# Nanobody edits at the surface of an FeS assembly protein

A single tyrosine, set in a strand between an isoleucine and a glycine, was the only aromatic residue at the site studied here. The target was the FeS assembly SUF system protein of *Limosilactobacillus pontis*, possibly one domain of it, and the binder was a nanobody. All structures and binding changes came from computed models of the interface, not from measurement.

Target sequence: MNEVRQDGQIVDQIIKALQGVVDPELGIDLVNLGLIYGIDMTIDGTVTVTMTLTTMGCPITDVLRQMIETAIRKVNGVCRVRVDVVWEPAWTPARMSRLAKITLGYHG

Starting nanobody: QVQLQESGGGTVQPGGSLKLSCSAAPETFSRLNGVGWFRQAPGQEREFVAGIELSDGSTYYADSVKGRFTISRDNAMNAVYLQMNSVKAEDTAVYYCAASPLIPREFTEKNFYYWGQGTQVTVSS

In silico complex, binder last:
């Protein structure tokens, strides 16, 4: 079985990299938007990011995939990046960080 | 490295109460968005017990503990607690605190990236 429980330091580095990936329509990074559902890493250095989008059929999906791959490849120990887009559970504004909610005009 | 510190385990009589605590350094705790308690009895798979989303305070419970256990947080103490009431023999297990910097999609083991070493709870008469 190639499943590996992630080192917390590597997960922190991947999250920091994803905080540099900004949704070009909303101007907020993917972590603060609550779009990242999970991060998995295998022993061979394959990182899988499980994420969603705010609407199905988002026209910038391929651009986001490329931005994510580029950002995560810079993390030491990462060899391959996969991005899995899922639709369950559906994204809601409740998943946004407090900062993102304030920036977009949601009140907490 | 992220370190979760569990405390409060021990021996308790059936029907009794016990409070487990899970804490982390302030900088670590401020980055967490999900905390859960899991348990593993001898010869069994690890199972979910209770969880909390730190972003909005939403709580979740396994059916086997609903109405008996309460998960809560204290942001000033950088801690999450599991209040165990009306304990039963089947609650005997090693209890693990688990945490995630992401809001967990589901409260399952794969969605938690930081784990404590476990604290033993033994329910015996």
């Amino acid at each position: 079985m190639n499943e590996v429980r992630q080192d917390g330091q590597i997960v922190d580095q991947i999250i920091k990299a994803l905080q540099g990936v900004v949704d070009p329509e909303l101007g907020i990074d993917l972590v603060n938007l609550g779009l990242i559902y999970g991060i998995d890493m295998t022993i061979d250095g394959t990182v899988t990011v499980t994420m969603t989008l705010t609407t199905m059929g988002c026209p910038i999906t391929d651009v986001l995939r490329q931005m994510i791959e580029t950002a995560i490849r810079k993390v030491n120990g990462v060899c391959r990046v996969r991005v899995d887009v899922v639709w369950e559970p559906a994204w809601t504004p409740a998943r946004m960080s407090r900062l993102a909610k304030i920036t977009l005009g949601y009140h907490g | 490295q992220v370190q979760l510190q569990e405390s409060g385990g021990g021996t308790v009589q059936p029907g009794g109460s016990l409070k487990l605590s899970c804490s982390a350094a302030p900088e670590t705790f401020s980055r967490l968005n999900g905390v859960g308690w899991f348990r593993q009895a001898p010869g069994q798979e690890r199972e979910f017990v209770a969880g909390i989303e730190l972003s909005d305070g939403s709580t979740y419970y396994a059916d086997s503990v609903k109405g008996r256990f309460t998960i809560s947080r204290d942001n000033a103490m950088n801690a999450v607690y599991l209040q165990m009431n009306s304990v039963k023999a089947e609650d005997t297990a090693v209890y693990y605190c688990a945490a995630s910097p992401l809001i967990p999609r589901e409260f399952t083991e794969k969605n938690f990236y930081y784990w404590g070493q476990g604290t033993q709870v033994t329910v015996s008469s």

Residues were numbered sequentially along each chain, without an antibody numbering scheme. Every variant was made from, and compared with, the best design so far, called the parent sequence.

## 1. Leu102→Glu and Tyr113→Gln

With both CDR3 edits, Leu102→Glu and Tyr113→Gln, the nanobody was predicted to bind far more weakly. Leu102 had rested against target Ile15, Ile36, Gly38 and Ile39, and Tyr113 against target Gln6, Val11 and Ile39. The variant had no reliable pose. Polar groups probably suited this largely nonpolar surface poorly, although the two effects could not be separated.

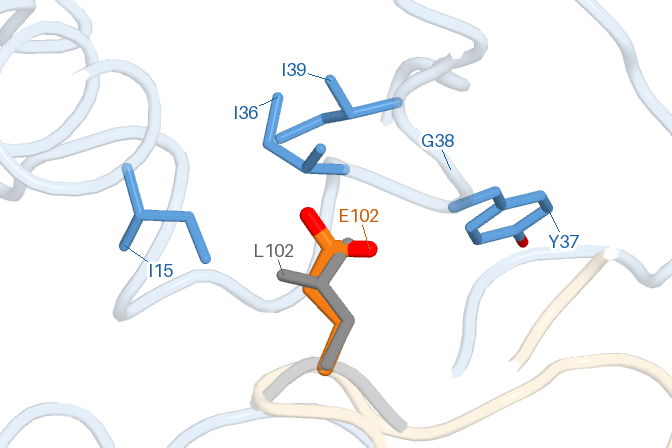
Leu102→Glu overlaid on the earlier pose near target Ile15, Ile36 and Ile39, with the old side chain gray, the new one orange and target residues blue. Only one of the repeated predictions is pictured each time, with dashes for its possible hydrogen bonds; the text goes by what most predictions agree on, which may be fewer bonds.

## 2. Tyr113→Arg

Predicted affinity fell with Tyr113→Arg alone. The tyrosine had combined its packing with a hydrogen bond to the backbone of target Ile39, whereas the arginine variant could not be placed with confidence. A flexible, charged side chain was presumably a poor partner for target Val11 and Ile39.

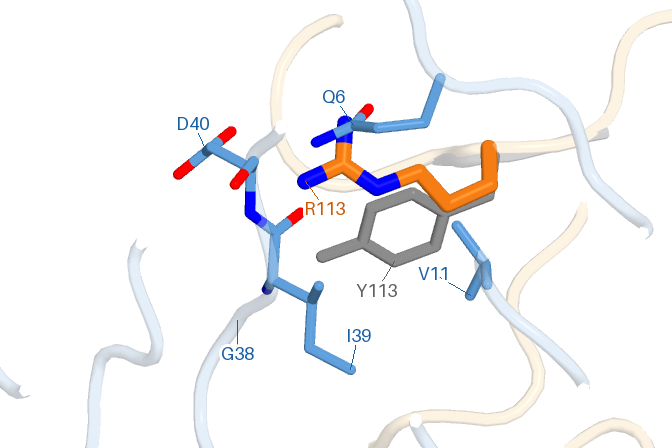
Tyr113→Arg overlaid on the earlier pose beside target Gln6, Val11 and Ile39.

## 3. Ser30→Ile and Glu53→Asp

Ser30→Ile in CDR1 and Glu53→Asp in CDR2 were together predicted to improve binding. Neither original residue had made lasting contact. Ile30 now grazed target Arg98 and Leu99, while Asp53 stayed clear. Added nonpolar contact may have helped, but neither edit was tested alone. Both entered the parent sequence.

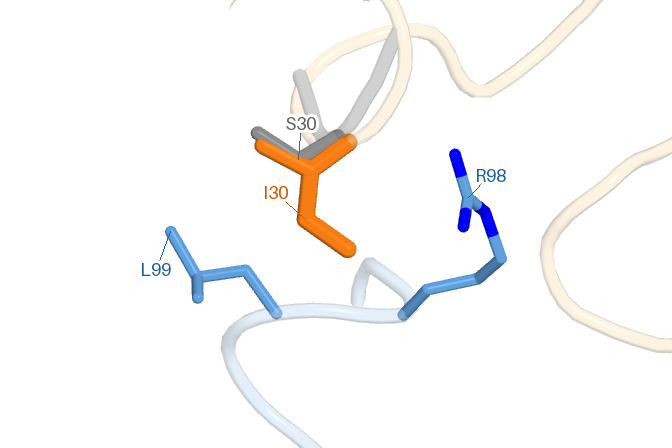
Ser30→Ile near target Arg98 and Leu99, with the old binder overlaid on the new pose.

## 4. Ser55→Arg

The CDR2 edit Ser55→Arg was predicted to impair binding. Arginine kept the serine's backbone hydrogen bond to target Lys101, added bonds to the target backbone at Val31 and Arg95, and lay along target Arg95, Met96 and Ser97. Bulk and positive charge in an already basic region may have outweighed these gains.

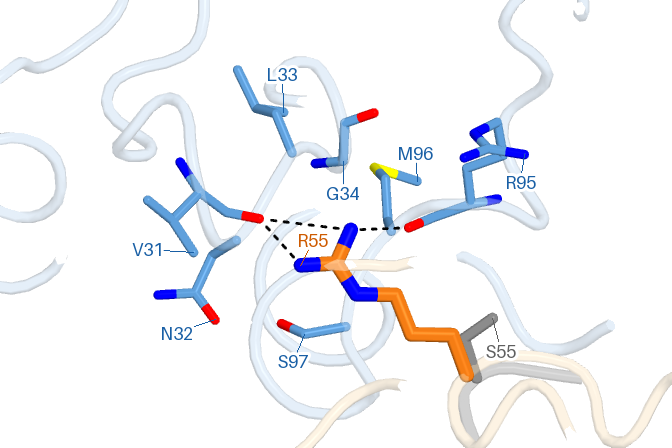
Ser55→Arg beside target Val31, Arg95, Met96 and Ser97.

## 5. Phe29→Trp and Arg31→Tyr

Predicted affinity was essentially unchanged by Phe29→Trp and Arg31→Tyr in CDR1. Trp29 retained a backbone hydrogen bond to target Arg98 but lost the phenylalanine's packing there. Tyr31 settled against target Leu99, which the arginine had only brushed. The changes may have cancelled, and neither was kept.

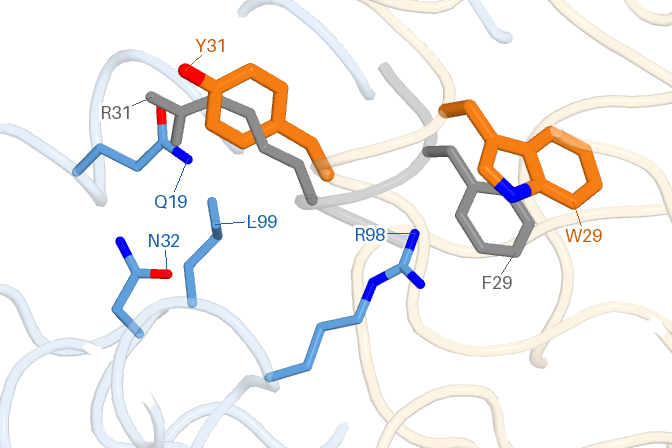
Phe29→Trp and Arg31→Tyr near target Arg98 and Leu99.

## 6. Ile103→Ala

The variant carrying Ile103→Ala in CDR3 was predicted to bind more tightly. Isoleucine had leaned on target Arg95. Alanine instead met target Gly34 and Tyr37 and formed a backbone-to-backbone hydrogen bond with target Ile36, suggesting that the smaller side chain let the loop approach more closely. Binder Ile30 also gained packing on target Arg98 and a backbone bond with target Leu99. This variant became the parent sequence.

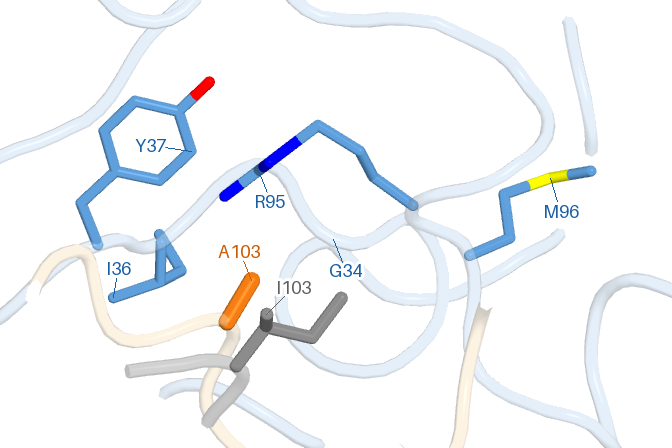
Ile103→Ala among target Gly34, Ile36, Tyr37 and Arg95.

## 7. Ile30→Phe

Ile30→Phe lowered predicted affinity. The ring still covered target Arg98 and Leu99 and also reached target Ile102, but the backbone bond with Leu99 disappeared, as did that between binder Ala103 and target Ile36. The extra bulk may have disturbed the seating of both loops.

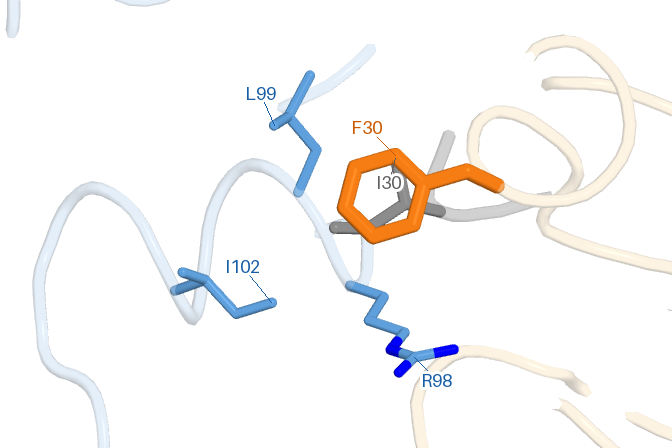
Ile30→Phe against target Arg98, Leu99 and Ile102.

## 8. Ile30→Tyr

With Ile30→Tyr, the nanobody was predicted to bind more weakly. Tyrosine preserved the backbone bond with target Leu99 and the packing on target Arg98, but no longer packed against Leu99. Taken with phenylalanine, this suggested that a compact aliphatic side chain fitted better than a ring.

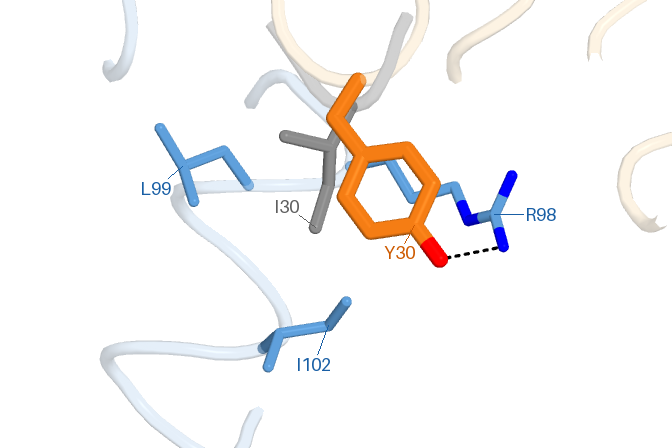
Ile30→Tyr beside target Arg98, Leu99 and Ile102.

## 9. Asp56→Tyr

Asp56→Tyr in CDR2 left predicted binding about the same. The aspartate had scarcely reached target Ala94, whereas tyrosine lay against target Ala94 and Arg95 and hydrogen-bonded to target Thr92. Binder Asn33 lost its contact with target Ser97, possibly offsetting the gain. The edit was not retained.

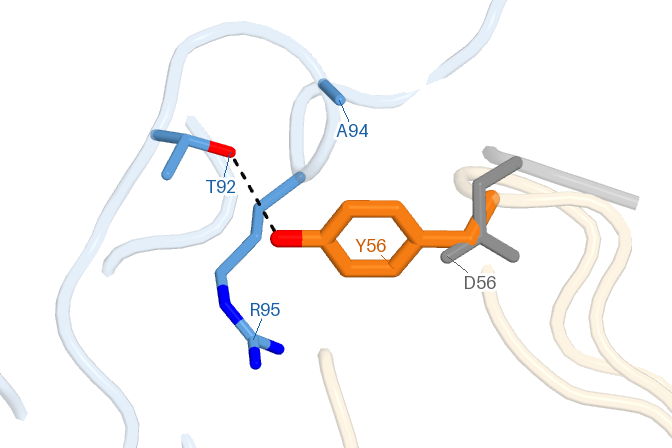
Asp56→Tyr near target Thr92, Ala94 and Arg95.

## 10. Asn33→Ser

Predicted affinity held steady with Asn33→Ser in CDR1. Asparagine had packed against target Ser97, which the shorter serine only skimmed, so that contact had apparently contributed little. The parent sequence kept Asn33.

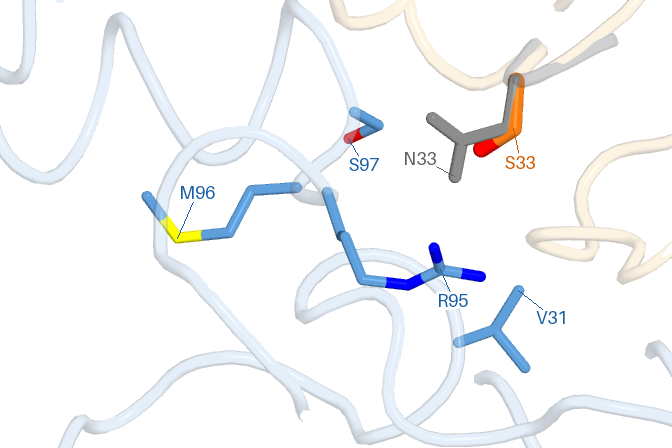
Asn33→Ser beside target Arg95, Met96 and Ser97.

## 11. Leu102→Ser

Leu102→Ser was predicted to impair binding severely. In the parent sequence, leucine sat among target Val31, Ile36, Gly38 and Ile39, and with serine no dependable pose emerged. A short polar side chain probably could not fill this hydrophobic patch.

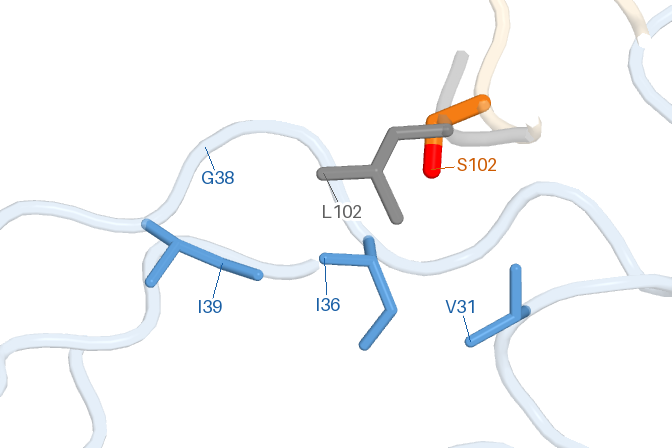
Leu102→Ser among target Val31, Ile36, Gly38 and Ile39.

## 12. Ser55→Val and Leu102→Glu

Predicted affinity fell sharply when Ser55→Val was combined with Leu102→Glu. The variant's pose was uncertain. Valine lacked the hydroxyl with which serine could bond to the backbone of target Ala94, and glutamate brought charge to the hydrophobic patch. Given variant 11, losing leucine could have sufficed, leaving valine's own effect unknown.

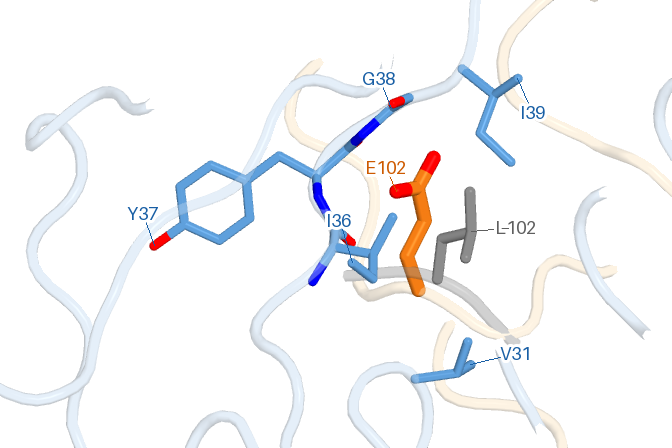
Leu102→Glu overlaid on the earlier pose near target Val31, Ile36 and Ile39.

## 13. Lys110→Arg and Tyr113→Ile

The CDR3 pair Lys110→Arg and Tyr113→Ile made little difference to predicted binding. Arginine maintained the lysine's salt bridge with target Asp40. Isoleucine shared the tyrosine's contact with target Ile15 and exchanged Val11 for Asp12. Set against variant 2, this suggested that nonpolar character mattered more at position 113 than the ring itself. Neither edit was carried forward.

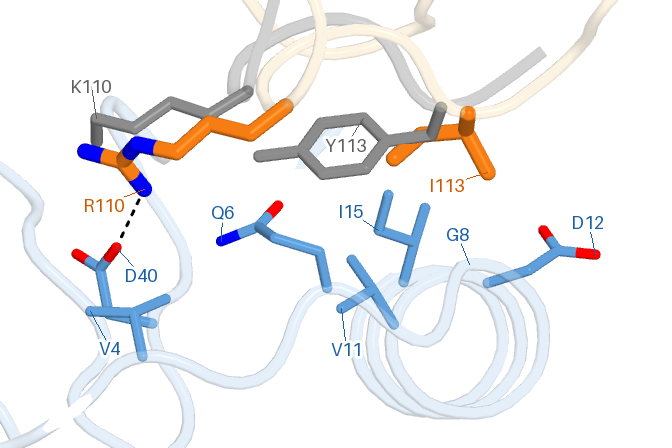
Lys110→Arg and Tyr113→Ile near target Val11, Asp12, Ile15 and Asp40.

## 14. Leu102→Gly

The Leu102→Gly variant was predicted to bind much more weakly. Glycine left no side chain to meet target Val31, Ile36, Gly38 and Ile39, and no convincing pose was found. Because no polar side chain was introduced, lost hydrophobic bulk seemed the common cause at this position, though added flexibility may have contributed.

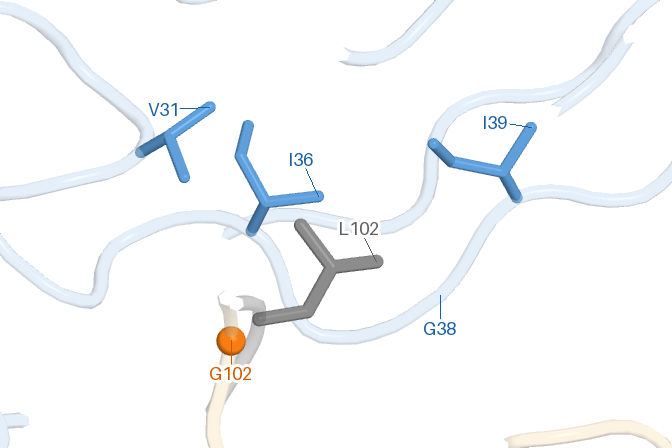
Leu102→Gly beside target Val31, Ile36, Gly38 and Ile39.

## 15. Ser55→Asn

Predicted affinity declined with Ser55→Asn. The hydrogen bond to the backbone of target Ala94 gave way to bonds at Arg95 and Met96, while binder Ile30 and framework Asn75 lost their packing on target Arg98. Ile30 also lost its backbone bond with target Leu99. Since neutral asparagine and charged arginine both fared worse than serine, size was the likelier shared problem.

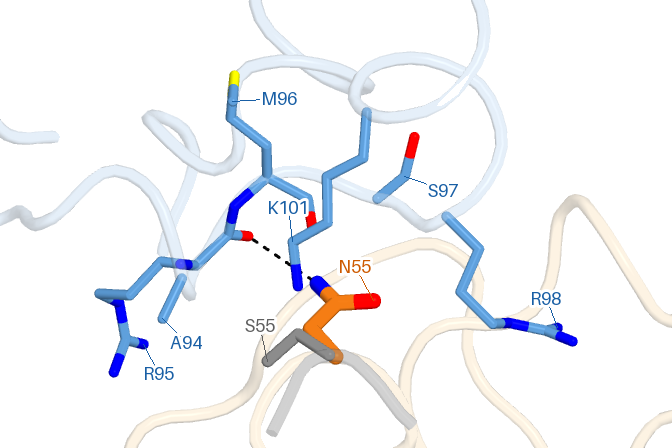
Ser55→Asn alongside target Ala94, Arg95, Met96 and Lys101.

## 16. Tyr114→Ala

Tyr114→Ala in CDR3 had no appreciable effect on predicted affinity. Tyrosine had rested on target Asp12, and alanine made no persistent contact, implying that this interaction was dispensable. The parent sequence was unchanged.

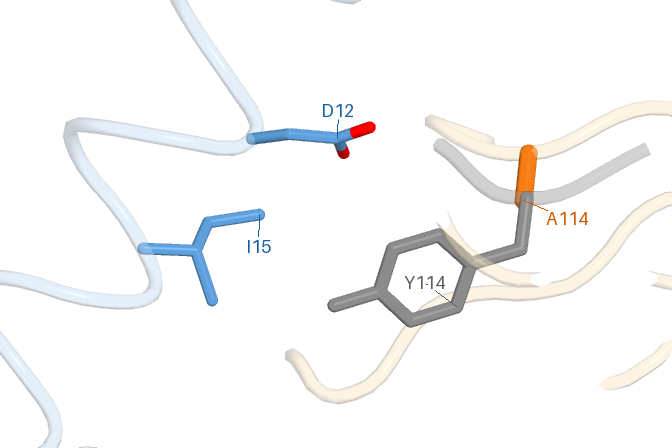
Tyr114→Ala near target Asp12 and Ile15.

## 17. Asn33→Leu

With Asn33→Leu, the nanobody was predicted to bind far more tightly. Leucine packed against target Ser97, as asparagine had, and binder Ile30 gained a backbone-to-backbone hydrogen bond with target Arg98. Unlike polar asparagine or serine, leucine may have been easier to bury and may have steadied CDR1, but the contacts did not fully explain so large a gain. The edit was kept.

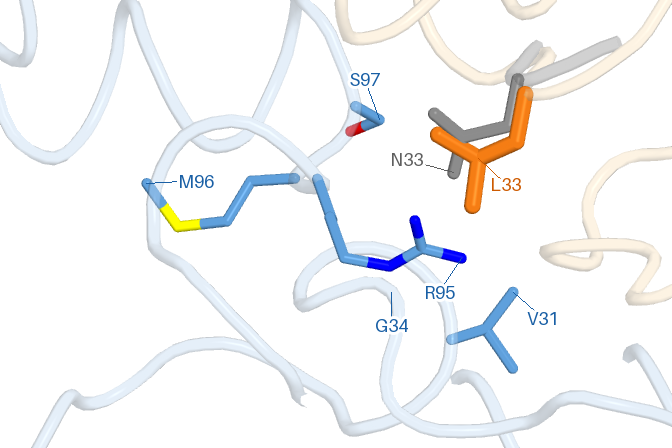
Asn33→Leu beside target Arg95, Met96 and Ser97.

## The resulting design and the target's preferences

Variant 17 was the best overall, combining Ser30→Ile, Asn33→Leu, Glu53→Asp and Ile103→Ala. It had a confidently modelled interface and was predicted to bind far more tightly than the starting nanobody.

Final nanobody: QVQLQESGGGTVQPGGSLKLSCSAAPETFIRLLGVGWFRQAPGQEREFVAGIDLSDGSTYYADSVKGRFTISRDNAMNAVYLQMNSVKAEDTAVYYCAASPLAPREFTEKNFYYWGQGTQVTVSS

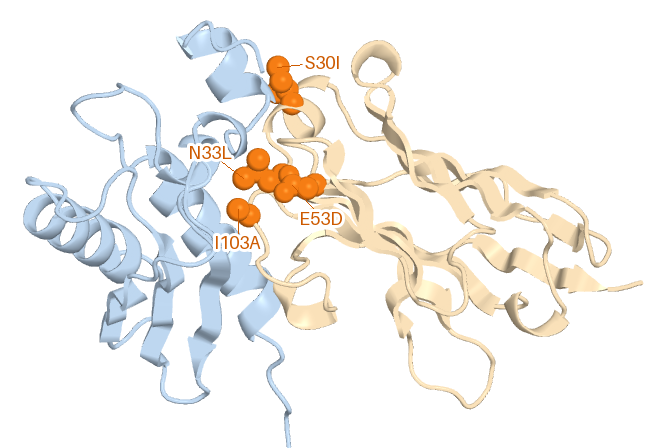
The final complex, with the target pale blue, the binder pale orange and side chains differing from the start as orange spheres.

The predictions favored two gripping regions. In CDR3, Leu102 filled the patch formed by target Ile15, Val31, Ile36, Gly38 and Ile39, and a small Ala103 accompanied backbone pairing with target Ile36. Position 113 appeared to need a tyrosine or aliphatic side chain near target Ile15. Binder Arg105 also packed on target Tyr37 but was never varied.

Along the target stretch from Ala94 to Lys101, the predictions favored aliphatic Ile30 on Arg98 and Leu99, hydrophobic Leu33 on Ser97, and a small serine at binder position 55. They disfavored small or polar replacements for Leu102, arginine at 113, aromatic rings at 30 and larger side chains at 55. Extra contacts alone did not reliably raise predicted affinity, and the best design paired close-fitting nonpolar side chains with backbone hydrogen bonds.